Interviewer: Which surface of the target, a bleomycin resistance protein from Phyllobacteriaceae, does this antibody Fv cover?

Target: MDTTTIENCTPFVRVASMKLAIPFYSSIGFKEDWRRQFDSAFPIFLSVSRDGVRLFLSEHAGDGVLGTRLFLNVSDVDHFHAECVSNGVSVDEAPQDMAFGVRQMSLRDVDGNVLVFATPLPRRLF

Starting heavy and light chains: VH: EVQLVESGGGLVQPGGSLRLSCATSGFTFIDHSMSWVRQPPGKALEWLGFINHENRDYTTEYSASVKGRFSISRDNSQSILYLQMNTLRAEDSATYYCARTEYDPVGLAYWGQGTSVTVSS VL: DIVMTQSPSSLAVSAGEKVTMSCKSSQSLRFLFSLKNLLAWYQQKPGQSPKLLIYWASKRASGVPDRFTGSGSGTDFTLTINGVQAEDLAVYYCKQLLRSSTFGGGTKLELK

Co-folded model of the target and the binder:
């Protein structure tokens, strides 16, 4: 084989305190895969995943800025919203149809990172 | 201005105990981890341990050379760092420095002037 | 533990000369997914507390003259003083920033 492919993408998500961030990501079904920390005084780096989607949560200032935005495709955004509500998760924007052909909702973590969850509409007018 | 001022050094007999203090000012003490470093006369610097900041619940870590004999504590209301040294040995004779441990791993940017400890009979 | 080895233990130079000194670590000091090398250099003048000179192998701390240059990566690091001045007479220490311990043994710089 004389070519290569990009296999997947794992975003870095900047968090100020892992102690405060973990409950939010756990409440939406992300589970810790592994973590890295040198001495305990230093920033924590954490891998979390759900349904094959991985995020790197980082306390390291060099890994990004607080308050990024992620777009996550989900198979059924209304079902995901129901999961969030039943788990007591505060919803930033409830599901609604968007002119660009998706039904989307959003959540906001403790650091202002916005997670947009969307499902394609069956008929899309542009 | 960040200031760190060590005190409490002196002459002590082998097997004795001594408590060093580091008075701090010019920053929010509870937001920072603090380290102790020593230097025997004519020898290299040796890091001894640190005490963590509030977000890490003020936990401590020690070098193998002093673990079990030394303990680090802090008075957050007075912004004072302490080093309790027990079972002192001749090889503990050194200048002892306190330093602010930066959260970002850039090193020890702020140091006190040091306080001298001599362990001899 | 990470062992830090500095060489030479001392050197003597004339004012205005270029000096280099070496720091080697027993393990790579590369940080996780970044290109940062977690190594610092300290200057300690006689009778004074140590002063942070260089961090992340090559970044000068605030107020450090540009004649001081840090370089290297992984396990091999160099501090260079380009045009030594009288106030540069000191012992220079390297320290890894991955763990809570380990300064190098120091390099003493003297004027001829």
């Amino acid at each position: 084989m004389d070519t290569t492919t990009i296999e997947n993408c794992t975003p870095f998500v900047r968090v100020a305190s892992m102690k405060l961030a973990i409950p939010f990501y756990s409440s939406i079904g992300f589970k810790e895969d592994w973590r890295r920390q040198f001495d305990s005084a230093f920033p924590i780096f954490l891998s979390v995943s759900r349904d094959g989607v991985r995020l790197f949560l980082s306390e390291h200032a060099g890994d990004g800025v607080l308050g990024t935005r992620l777009f996550l495709n989900v198979s059924d955004v209304d079902h995901f919203h129901a999961e969030c509500v039943s788990n007591g998760v505060s919803v930033d924007e409830a599901p609604q149809d968007m002119a660009f052909g998706v039904r989307q909702m959003s959540l906001r973590d403790v650091d202002g990172n916005v997670l947009v969850f969307a499902t394609p509409l069956p008929r899309r007018l542009f | 201005e960040v200031q760190l001022v060590e005190s409490g050094g002196g002459l002590v007999q082998p097997g004795g105990s001594l408590r060093l203090s580091c008075a701090t000012s010019g920053f929010t003490f509870i937001d920072h981890s603090m380290s102790w470093v020593r230097q025997p006369p004519g020898k290299a610097l040796e890091w001894l341990g640190f005490i963590n900041h509030e977000n890490r619940d003020y936990t401590t870590e020690y070098s193998a050379s002093v673990k079990g004999r030394f303990s680090i504590s802090r008075d957050n209301s007075q912004s004072i760092l302490y080093l309790q040294m027990n079972t002192l040995r001749a090889e503990d004779s050194a200048t002892y420095y306190c330093a602010r441990t930066e959260y970002d791993p850039v090193g020890l940017a702020y140091w006190g002037q040091g306080t001298s400890v001599t362990v001899s009979s | 533990d990470i062992v830090m080895t500095q060489s030479p233990s001392s050197l003597a130079v004339s004012a205005g000369e270029k000096v280099t000194m070496s720091c080697k670590s027993s393990q790579s000091l590369r940080f996780l997914f970044s290109l940062k090398n977690l190594l610092a250099w300290y200057q300690q003048k006689p009778g004074q507390s140590p002063k942070l000179l260089i961090y992340w192998a090559s970044k000068r701390a605030s107020g450090v003259p540009d004649r001081f240059t840090g370089s290297g990566s992984g396990t091999d690091f160099t501090l260079t003083i380009n045009g030594v001045q009288a106030e540069d007479l000191a012992v220079y220490y390297c320290k890894q920033l991955l763990r809570s311990s380990t300064f190098g043994g120091g390099t003493k710089l003297e004027l001829k």

Designer: Mainly a loop, F38 to I44, plus neighbouring strands and loops. All structures and binding effects here are computed, not measured. Numbering runs sequentially along each chain, and residues without a chain label are the target's.

Interviewer: What comes of heavy-chain N to D at position 55, with light-chain F to M at position 31 and F to Q at position 33?

Designer: Predicted binding is improved, making this mutant the template. In CDR-H2, the aspartate keeps the hydrogen bond to S17 despite nearby E59. In CDR-L1, methionine retains F38 but loses H60, while glutamine gives up packing against F12, W34, F45 and F56. These contacts don't explain the gain.

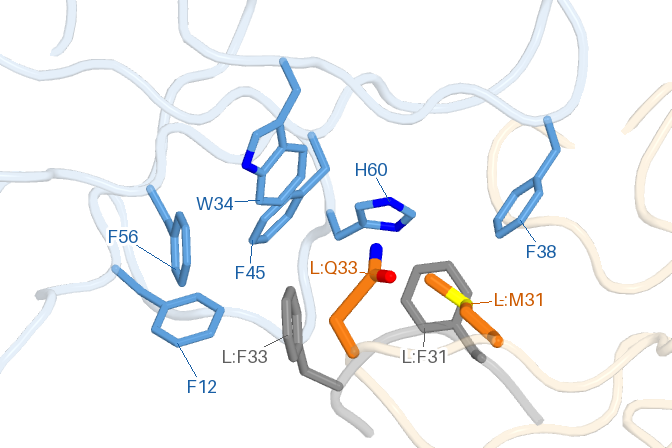
Light-chain F to M at position 31 and F to Q at position 33 near F38 and F45, with old side chains gray, new orange and target residues blue. Only one of the repeated predictions is pictured each time, with dashes for its possible hydrogen bonds; a bond that most other predictions lack is treated as absent in the text.

Interviewer: And heavy-chain T to I at position 101 and V to M at position 106, with light-chain L to K at position 98?

Designer: Predicted binding is greatly reduced. Both enlarged CDR-H3 residues reach F42, and the CDR-L3 lysine still meets F38, but heavy-chain Y103 loses its hydrogen bond to E59. Extra packing may displace that polar contact.

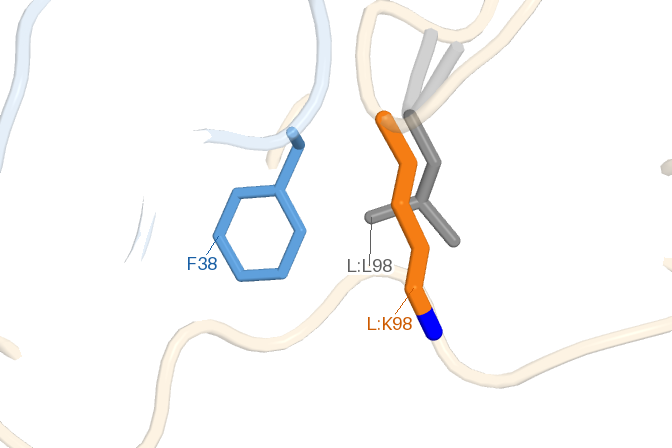
Light-chain L to K at position 98, beside F38.

Interviewer: Take heavy-chain F to L at position 50, N to Q at position 52, D to N at position 57 and P to L at position 105.

Designer: That is a far poorer predicted binder, with no reliable placement. The original residues pack against D39, hydrogen-bond to S40, form a salt bridge with K19 and touch F42, respectively. Any of these could matter.

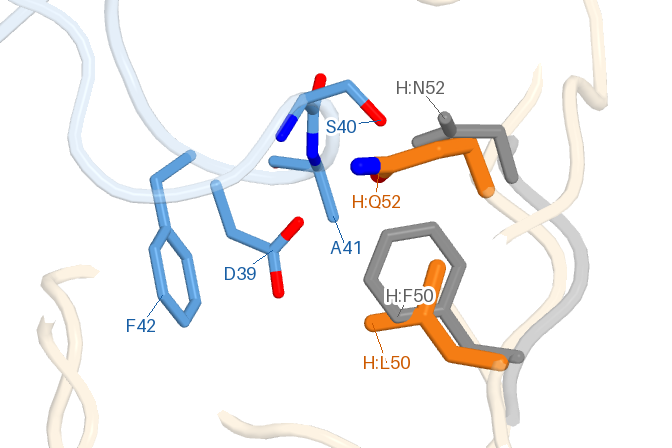
Heavy-chain F to L at position 50 and N to Q at position 52, overlaid on the template near D39 to F42.

Interviewer: What about heavy-chain F to Y at position 50, H to F at position 53, D to N at position 55 and Y to D at position 103?

Designer: Predicted binding is sharply reduced, and the pose is uncertain. Contacts with A41 and S17 are at stake, and aspartate replaces a hydrogen-bond donor to E59 with a potentially repelling charge.

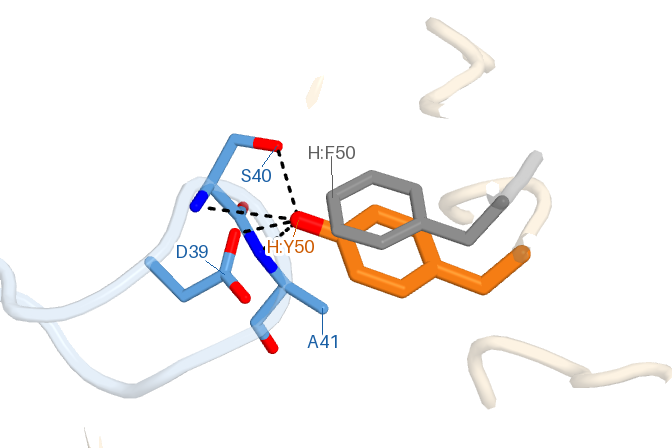
Heavy-chain F to Y at position 50, near D39, S40 and A41.

Interviewer: Suppose we combine heavy-chain H to V at position 53 with light-chain L to K at position 38 and L to I at position 98?

Designer: We get a much poorer predicted binder. Isoleucine preserves packing on F38, but lysine abandons it, and valine loses A41. The F38 ring probably prefers a nonpolar neighbour.

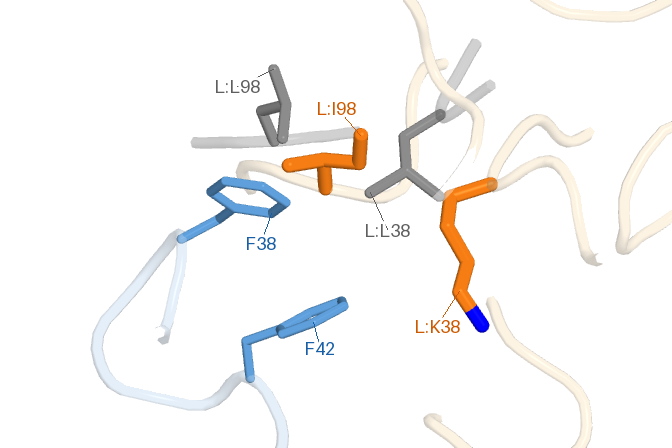
Light-chain L to K at position 38 and L to I at position 98, near F38 and F42.

Interviewer: How about heavy-chain N to H at position 52 and T to D at position 101, with light-chain S to K at position 100?

Designer: Predicted binding is heavily reduced, leaving no dependable pose. The asparagine and serine hydrogen-bond to S40 and D39, respectively, and bulkier replacements may not fit.

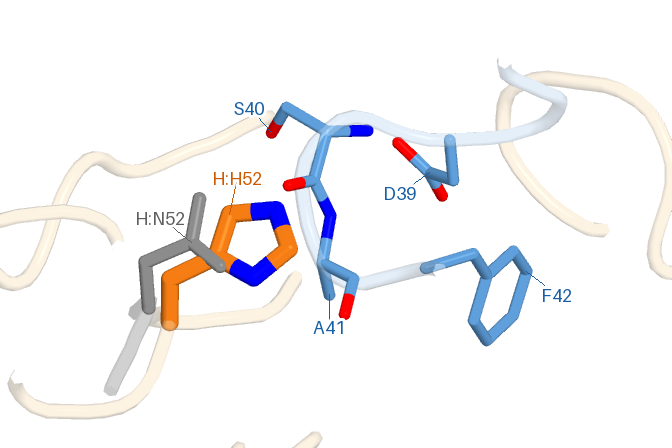
Heavy-chain N to H at position 52, overlaid on the template near S40 and A41.

Interviewer: And heavy-chain Y to F at position 103, with light-chain L to P at position 38 and L to K at position 98?

Designer: This mutant is a poorer predicted binder. Both light-chain replacements still touch F38. Phenylalanine adds A41 and F42 to its P43 packing, but lacks the hydroxyl that bonds to E59, a plausible cost.

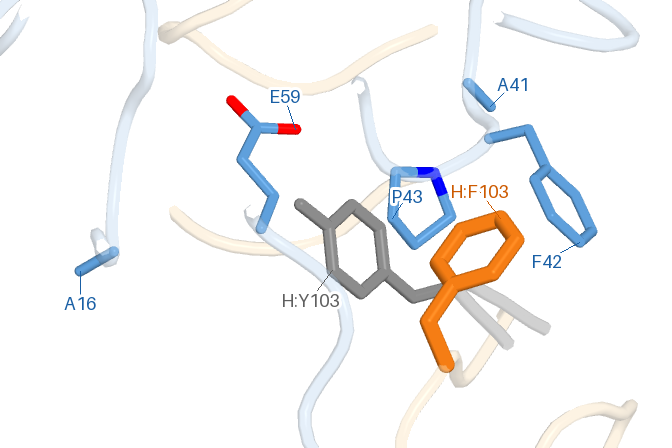
Heavy-chain Y to F at position 103, near P43 and E59.

Interviewer: Consider heavy-chain S to T at position 33, F to Y at position 50, D to G at position 55 and P to Y at position 105.

Designer: Predicted binding is reduced. The CDR-H1 threonine packs against A41, heavy-chain Y50 adds hydrogen bonds to D39, S40 and A41, and heavy-chain Y105 reaches P43 and H60. However, glycine loses S17 and framework heavy-chain E61 loses S40, perhaps outweighing those gains.

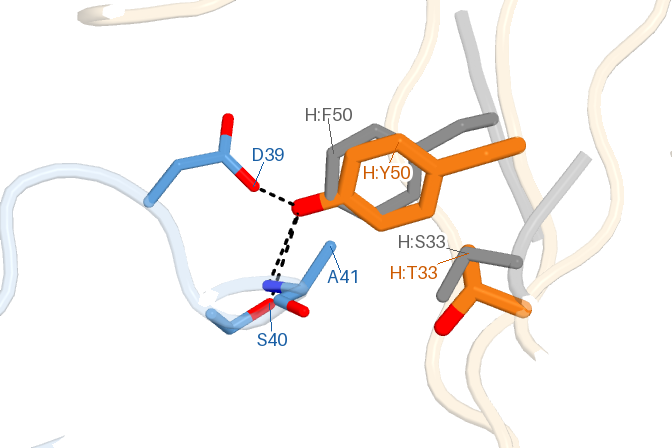
Heavy-chain S to T at position 33 and F to Y at position 50, near D39 to A41.

Interviewer: What follows from heavy-chain D to S at position 55 and Y to K at position 103, with light-chain L to R at position 38?

Designer: A far poorer predicted binder, without a trustworthy pose. Charged side chains replace those packed against P43 and F38, which may suit neither nonpolar surface.

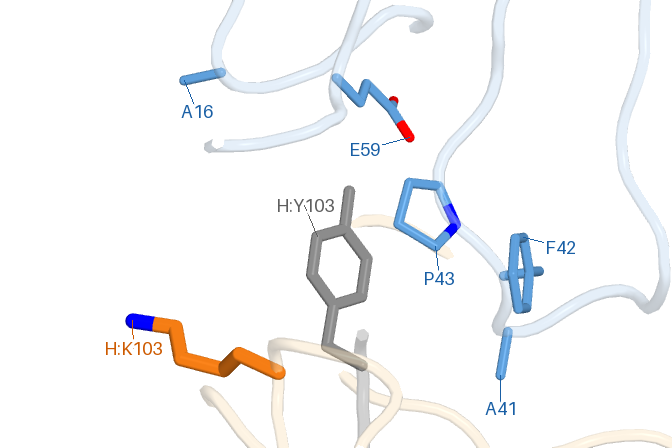
Heavy-chain Y to K at position 103, near P43 and E59.

Interviewer: And heavy-chain F to W at position 50 and D to N at position 55, with light-chain L to T at position 97?

Designer: Predicted binding is strongly reduced, and placement is unclear. The leucine only grazes F38 and F42, and asparagine bonds to S17 in the starting design. Tryptophan crowding D39 and A41 is one possible cause.

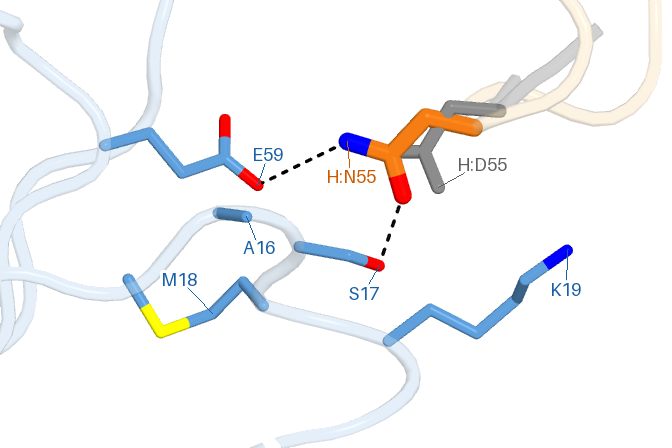
Heavy-chain D to N at position 55, near S17, K19 and E59.

Interviewer: What happens with heavy-chain R to N at position 56, Y to M at position 103 and P to R at position 105?

Designer: The mutant is a much poorer predicted binder, with no settled pose. The template's arginine bonds to the S40 and F42 backbone and forms a salt bridge with E59. Short, neutral asparagine probably cannot do both.

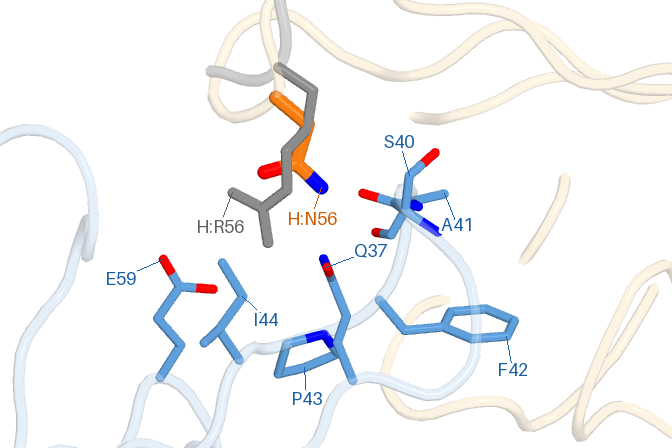
Heavy-chain R to N at position 56, overlaid on the template near S40, F42 and E59.

Interviewer: Take heavy-chain Y to L at position 103, with light-chain Q to A at position 33 and L to Y at position 98.

Designer: Predicted binding is greatly reduced. Alanine packs against F12 and F45, and the new tyrosine keeps F38, but leucine loses both P43 and E59, possibly the larger effect.

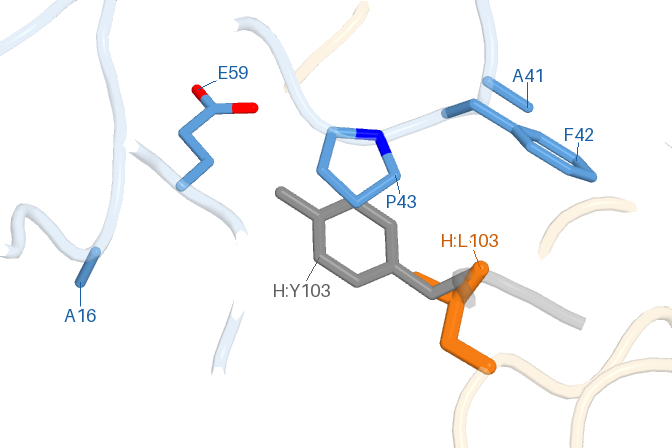
Heavy-chain Y to L at position 103, near P43 and E59.

Interviewer: How about heavy-chain S to N at position 33 and E to Q at position 102, with light-chain S to G at position 100?

Designer: It is a far poorer predicted binder. The two heavy-chain positions have little target contact before or after. Glycine loses serine's hydrogen bonds to D39, and heavy-chain Y103 lets go of E59, suggesting weaker polar anchoring.

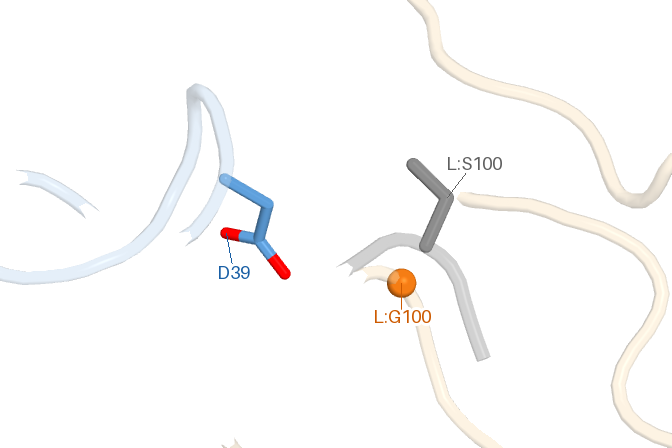
Light-chain S to G at position 100, beside D39.

Interviewer: And heavy-chain V to M at position 106, with light-chain R to Q at position 30, L to F at position 32 and R to K at position 99?

Designer: Predicted binding is improved, and this becomes the template. Where leucine has no lasting contact, phenylalanine packs against W34, R36 and F45, and neighbouring light-chain Q33 gains a hydrogen bond to D63. The other substitutions make little or no contact, so aromatic packing is a likely explanation, though not isolated.

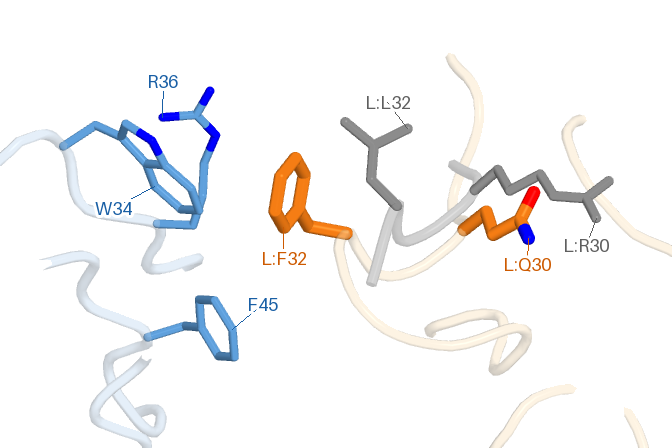
Light-chain R to Q at position 30 and L to F at position 32, near W34, R36 and F45.

Interviewer: What about heavy-chain Y to M at position 103, with light-chain L to S at position 97 and S to Q at position 101?

Designer: Predicted binding is sharply reduced. Both light-chain positions are peripheral. Methionine touches P43 and E59 without tyrosine's hydrogen bond, while heavy-chain P105 and light-chain M31 lose their packing, suggesting a shifted fit.

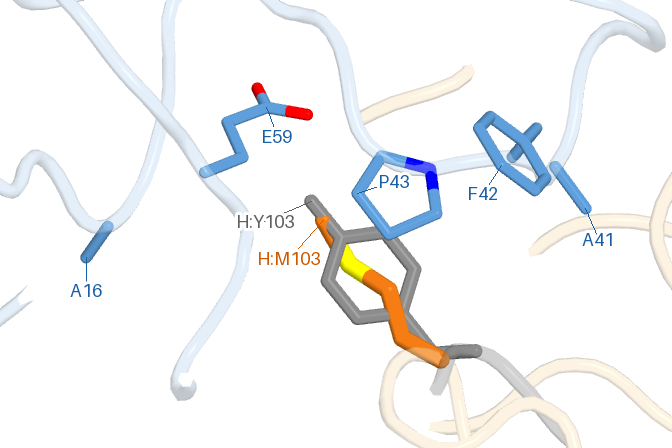
Heavy-chain Y to M at position 103, near P43 and E59.

Interviewer: Which design is best overall?

Designer: The template carrying heavy-chain D55 and M106 with light-chain Q30, M31, F32, Q33 and K99. It is a far better predicted binder than the start, with a moderately confident interface.

Its sequence: VH: EVQLVESGGGLVQPGGSLRLSCATSGFTFIDHSMSWVRQPPGKALEWLGFINHEDRDYTTEYSASVKGRFSISRDNSQSILYLQMNTLRAEDSATYYCARTEYDPMGLAYWGQGTSVTVSS VL: DIVMTQSPSSLAVSAGEKVTMSCKSSQSLQMFQSLKNLLAWYQQKPGQSPKLLIYWASKRASGVPDRFTGSGSGTDFTLTINGVQAEDLAVYYCKQLLKSSTFGGGTKLELK

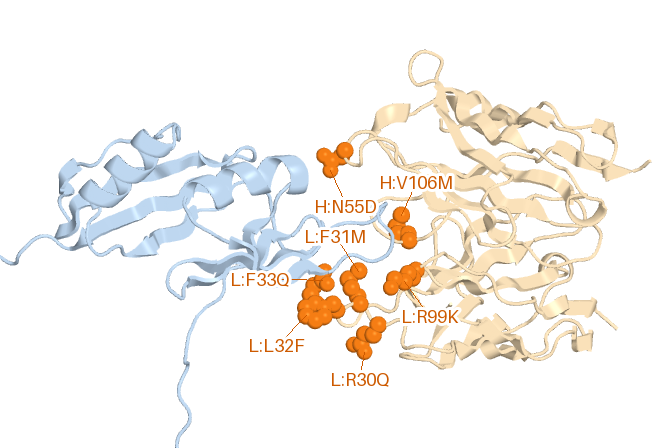
The final complex, target pale blue and binder pale orange, with side chains that differ from the start as orange spheres.

Interviewer: So what does this target want?

Designer: The predictions favor aromatic light-chain F32 against W34, R36 and F45, and nonpolar light-chain M31, L38 and L98 around F38. They favor compact hydrogen-bonding residues, light-chain S100 and heavy-chain N52, at D39 and S40, with heavy-chain F50 and P105 packing along that loop. Heavy-chain R56 and Y103 supply charge and a hydroxyl to E59, while acidic heavy-chain D57 pairs with K19. They disfavor charges beside F38 and trading hydrogen bonds for bulk. Every mutant replacing heavy-chain Y103 is a poorer predicted binder, but substitutions always come in groups, so each assignment remains an inference.